# A minibinder for a Halobacteriales nucleotidyl transferase domain

An aspartate in a strand, with other acidic side chains nearby, is the landmark of this site on a polymerase nucleotidyl transferase domain-containing protein from unclassified Halobacteriales. The binder was a 65-residue design that met the site with two helices. All interfaces were modelled, and the effects on binding were predicted from those models rather than measured.

Target sequence: MNDRVIRRACEAIDDIAARHALAIERIVVFGSYTREDDDETSDLDVVVVSPDWADETDRYARPIPLLLKWPREELPVPDIVPLTPEEFERRSNEEHDIVRTAVRTGLTVEP

Starting binder: NPPPRSAEEREIEEYLVQQLGKQIEALAEKLEANEDDPELTAEDREVLRDLREKYRRRRRRRRAQ

A model of the two together, with the target as the first chain:
Amino acid sequence: MNDRVIRRACEAIDDIAARHALAIERIVVFGSYTREDDDETSDLDVVVVSPDWADETDRYARPIPLLLKWPREELPVPDIVPLTPEEFERRSNEEHDIVRTAVRTGLTVEP
Amino acid sequence: NPPPRSAEEREIEEYLVQQLGKQIEALAEKLEANEDDPELTAEDREVLRDLREKYRRRRRRRRAQ
């Protein structure tokens, strides 16, 4: 249903990350873009996993290159949950964590 | 009227809205540190404006639930 938007969004993440020397280990697309009932009010929610974010002291600054370079004329701007591999492993195994829900209900995309 | 979201969907929405607000703050701080570069500032201010509008939309939608 939303395969084209999801594919293009993952491509954009990979392209921007490559230009910023950011290794992408995993992308998980979740939320309304994985539901059958998609429309223009749908949000693009993504977990992005990179080992290079272990060095970023402000976790809320992690997605800045992705947000600044996002092709907003062509694709909806994503909500990015930016995790290190260690954070992803821990949170995907926590019973009431939104990351666990994203993995269970979302679409894992190989970069 | 749209159907009510589940408790789990509401928790996710609250988390994402709060996170977006903090990411907007981090971006705004970074732009202030580089305000002497007008070419970067002009394009980046448009991104910041679009993110703030997205934040307002998601907050309104959360309240409607």

Each mutant was built on the running best and compared with it. Changes always refer to binder positions.

## Helix 1 and its neighbors

Y15H with L20I, both in helix 1, left the calculation indifferent. Y15 had hydrogen-bonded to target R91 and rested against target I98, whereas histidine found no lasting partner. I20 settled against target D79, which leucine had only grazed. The starting design remained the running best.

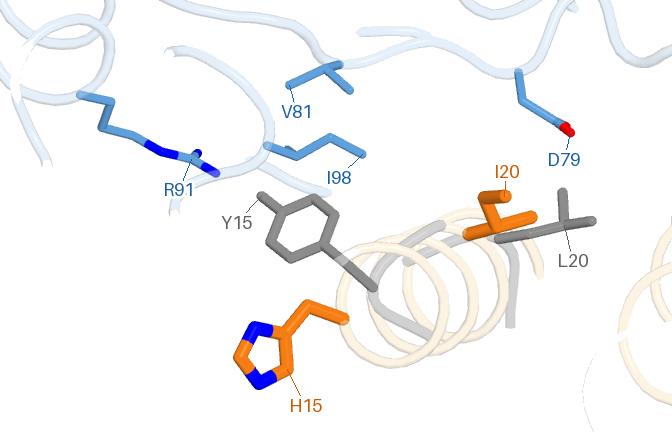
Y15H and L20I near target D79, V81, R91 and I98, with old side chains gray, new ones orange and target residues blue. Throughout, dashed lines are the polar contacts of just the one model drawn; the text counts only contacts that most of the models share.

K30L in helix 1 and E46Q in helix 2 were together disfavored by the calculation. Leucine lay against target I64 just as lysine had, but neutral Q46 gave up the salt bridge to target R72. Binder Q19 also lost its hold on target I80 and V81. Either loss may have contributed.

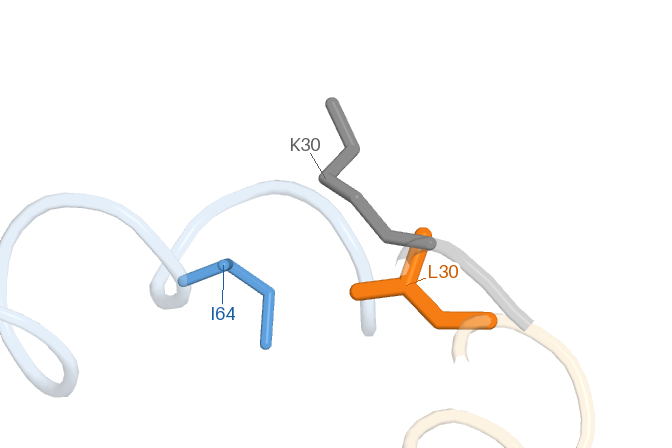
K30L beside target I64.

The calculation strongly disfavored Y15Q, L16F, L20T and R58H as a set. Q15 traded target R91 for hydrogen bonds to the backbone of H96 and I98, F16 reached more of the target than leucine had, and T20 still only brushed target D79. In helix 2, R58 had formed salt bridges with target D43, D45 and D79, while histidine offered just a hydrogen bond to D79. Removing positive charge from this acidic cluster was a plausible cost, though it was not tested alone.

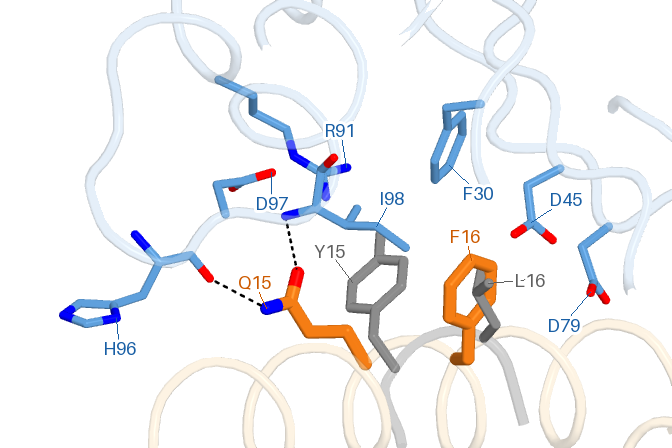
L16F and Y15Q with target F30, D45, D79, R91, H96 and I98.

## The target's strands and flanking helices

The mutant carrying E8D, L16F, E29R and D44L was favored by the calculation and became the running best. In helix 1, D8 exchanged a hydrogen bond to target T101 for a salt bridge with R104, and R29 paired with target D58 where glutamate had been idle. The broad ring of F16 kept leucine's contacts with target F30 and D45 and extended to D79 and V81. In helix 2, L44 replaced a charged group against target L68 with a nonpolar one. All were chemically sensible, but none could be credited separately.

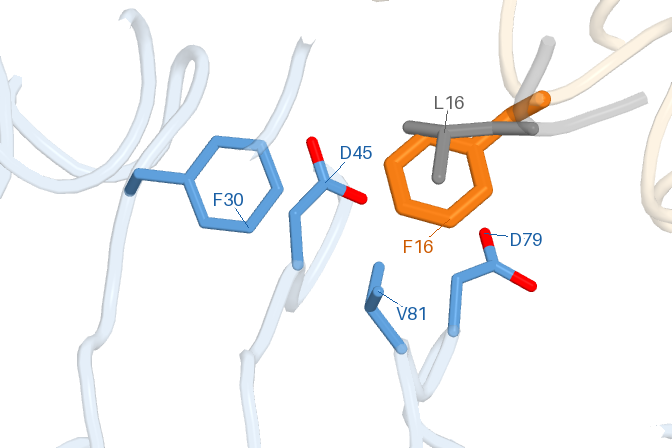
L16F against target F30, D45, D79 and V81.

Combining I12M with E43D made no clear difference to the calculation, and neither was kept. M12 still touched target F30 but no longer I98. In helix 2, the shorter D43 lost the salt bridge to target K69. New contacts from binder Q19, Q23 and A26 may have compensated.

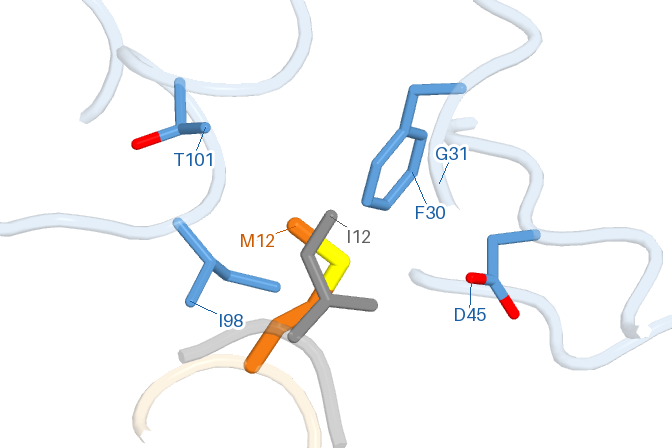
I12M among target F30, G31, D45, I98 and T101.

## The acidic cluster

Q23A with R58E was heavily disfavored by the calculation. The mutant could not be placed reliably on the target, so its contacts were unknown. Alanine removed the side chain that had leaned on target Y60, and glutamate put a negative charge where arginine had engaged target D43, D45 and D79. Repulsion was a likely explanation, although the two changes were not separated.

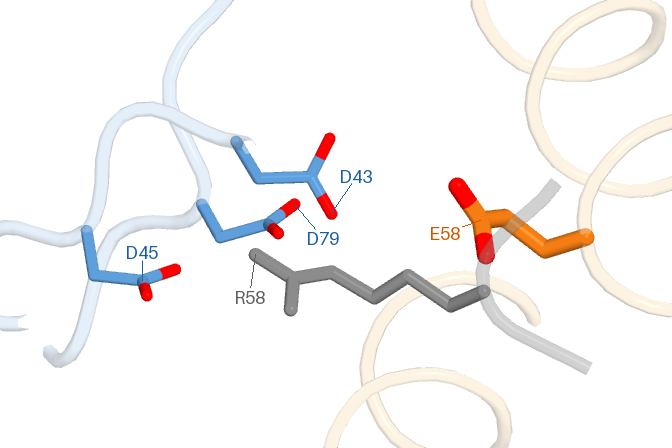
R58E with target D43, D45 and D79.

F16H, A26R, E43Q and L44V together were neither favored nor disfavored. H16 hydrogen-bonded to target D45 but left the nonpolar F30 and V81, and R26 gained a salt bridge to target D58. Q43 lost its pairing with target K69, while the smaller V44 scarcely reached target L68. Gains and losses apparently cancelled, and the running best stayed.

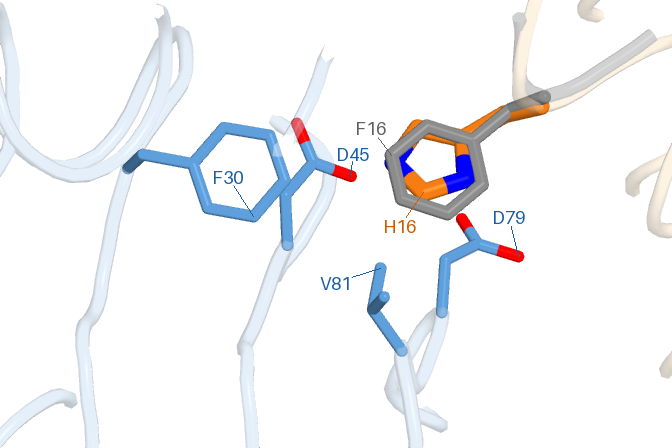
F16H near target F30, D45, D79 and V81.

## Around target H96 and Y60

The calculation favored E11Q with Q19L, both in helix 1, and this mutant became the running best. Q11 retained glutamate's contacts with target I98 and T101 and added a hydrogen bond to the H96 backbone, something an amide can donate and a carboxylate cannot. L19 gave up a hydrogen bond to target Y60 but nestled against both Y60 and V81, a good setting for a nonpolar side chain. Binder Y15 also regained its bond to target R91.

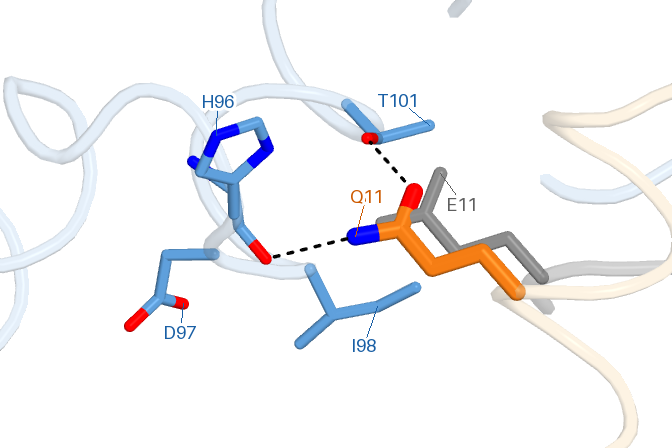
E11Q beside target H96, D97, I98 and T101.

Farther along helix 1, K22I with Q23Y was disfavored. I22 lay on target Y60 as lysine had. Y23 reached target P63 but lost glutamine's hydrogen bond to the I80 backbone. Binder L19 came away from target Y60 and V81, and Y15 from R91, suggesting that the bulky ring may have shifted the helix.

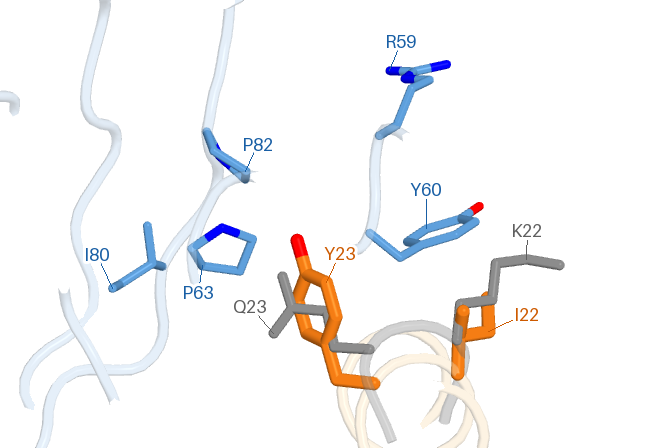
Q23Y and K22I near target Y60, P63, I80 and P82.

## The edges of the interface

R29Q with A64M drew an essentially unchanged verdict and was not retained. Q29 gave up the salt bridge to target D58, and position 64, at the end of helix 2, stayed clear of the target with either side chain. That peripheral charge pair seemed dispensable.

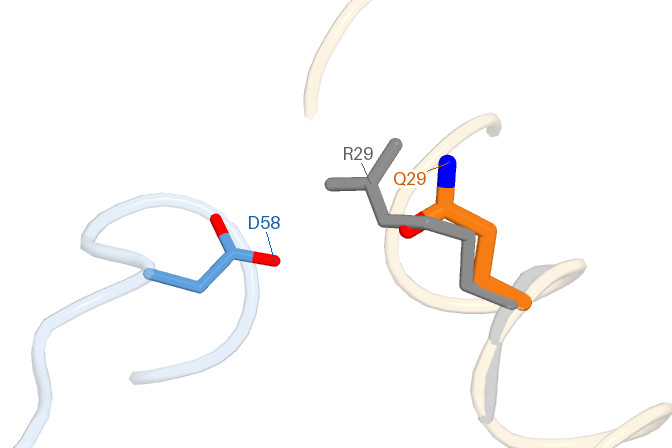
R29Q beside target D58.

The calculation was likewise neutral on D8E with D50E, and the running best stood. Each change lengthened an acidic side chain while preserving its salt bridge, E8 to target R104 and E50 to target R72. Either length apparently served.

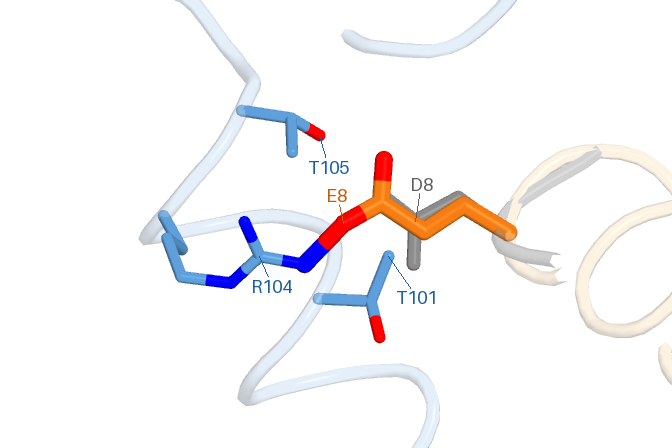
D8E near target T101, R104 and T105.

## Target D43 and D45

Q11Y, E43D, R58N and R61L were, as a group, sharply disfavored by the calculation. Y11 bonded to the backbone of target H96 and I98 but lost T101, and binder D43 let go of target K69. N58 formed none of arginine's salt bridges, and L61 abandoned the one to target D43. Binder K54 picked up that aspartate, but the net loss of positive charge at the cluster probably mattered more.

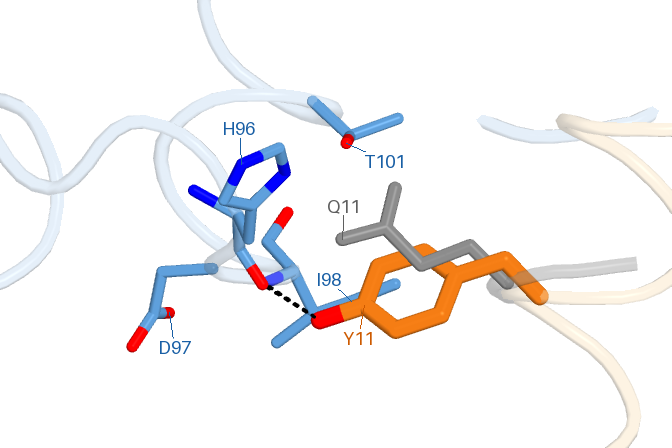
Q11Y with target H96, D97, I98 and T101.

The calculation also disfavored L19Q with R58K. Q19 recovered its hydrogen bond to target Y60 at the expense of contact with V81. K58 still paired with target D43 and D79 but missed D45, perhaps because lysine's compact amine spans less than arginine's guanidinium group. Since Q19 undid part of an earlier favored pair, lysine alone could not be blamed.

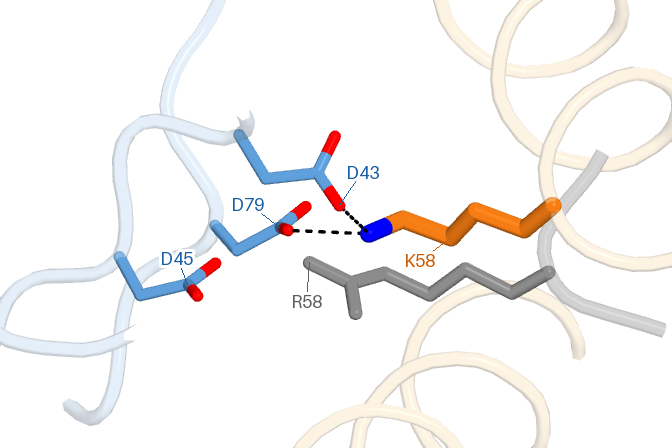
R58K facing target D43, D45 and D79.

## Target F30, V81 and I98

In helix 1, I12F with Y15I came out disfavored. F12 touched target F30, I98 and T101, the same partners as isoleucine. I15 kept target I98 but lost V81 and, having no hydroxyl, the bond to R91. Binder Q11 also slipped from target I98 and T101. Crowding at 12 or the smaller residue at 15 could have been responsible.

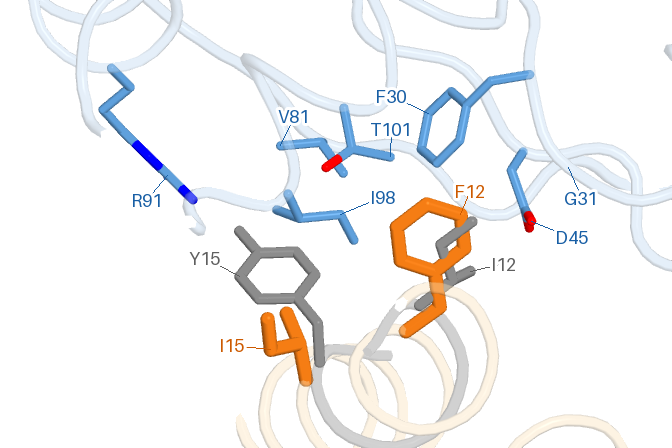
I12F and Y15I near target F30, V81, R91, I98 and T101.

Y15M, F16V, E43D and K54F were disfavored by a wide margin, and no trustworthy binding arrangement emerged. The changes removed the aromatic rings beside target V81, shortened the partner of target K69, and replaced the lysine that had bonded to target D79 and the V77 backbone. Their separate effects could not be resolved.

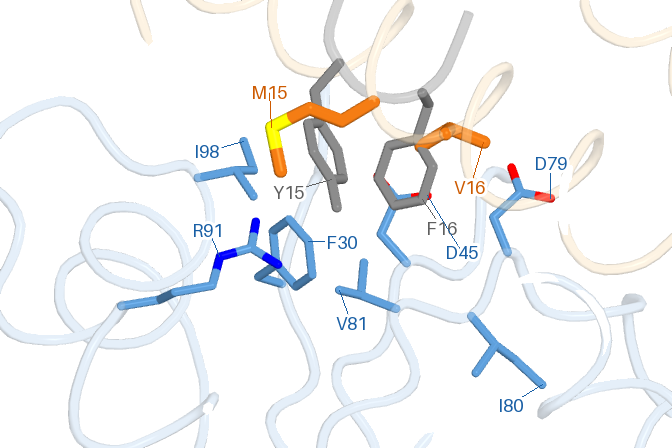
F16V and Y15M, laid onto the earlier design's pose, near target F30, D45, D79, V81, R91 and I98.

## Target R72

For E46R with D50E in helix 2, the calculation showed no real preference. E46 had hardly touched target R72, and arginine lay against it despite their like charges. E50 maintained the salt bridge to R72, which may have made that tolerable. Neither change was kept.

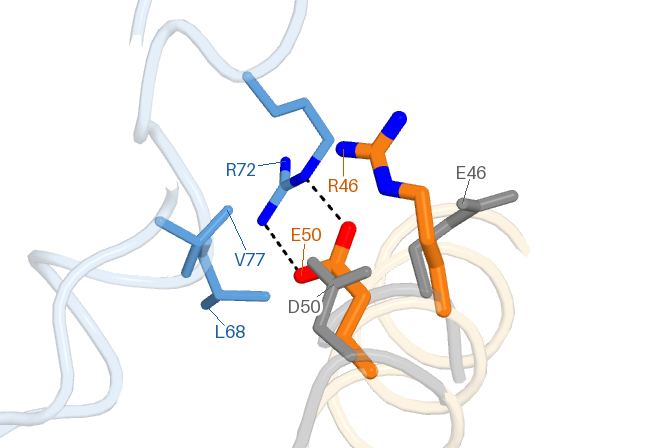
D50E and E46R near target L68, R72 and V77.

## The resulting design

The best design overall carried E8D, E11Q, L16F, Q19L, E29R and D44L. It was strongly favored by the calculation over the start, and its interface was predicted with confidence.

Final binder: NPPPRSADERQIEEYFVQLLGKQIEALARKLEANEDDPELTAELREVLRDLREKYRRRRRRRRAQ

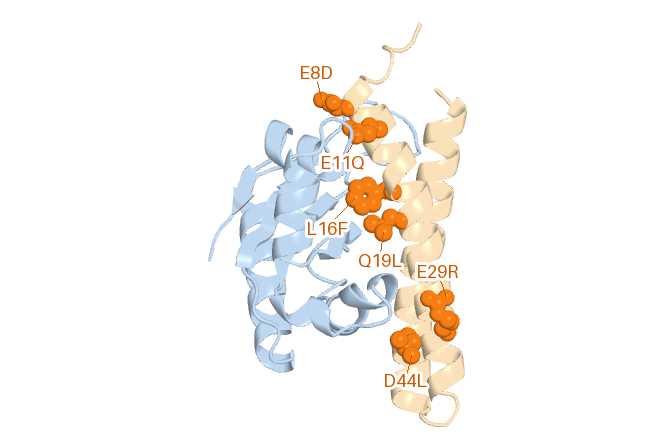
The final complex, with the target pale blue, the binder pale orange and side chains that differ from the start as orange spheres.

## What the target wants

The predictions favored positive charge on helix 2 facing target D43, D45 and D79, supplied by binder K54, R58 and R61. Every mutant that replaced R58 or K54 was disfavored, though always alongside other changes.

On helix 1, the favored design placed nonpolar and aromatic side chains at 12, 15, 16 and 19 across target F30, I98, V81 and Y60. Hydrogen bonds came from binder Q11 and Q23 to the target backbone and from Y15 to target R91. Binder L27, L44, V47 and L51 covered the target's I64, L67 and L68.

The edges were more forgiving, accepting either acid at 8 and 50 and the loss of salt bridges at 29 or 43. The predictions argued mainly against neutral or acidic residues at the aspartate cluster and, more tentatively, against bulky rings at 12 and 23.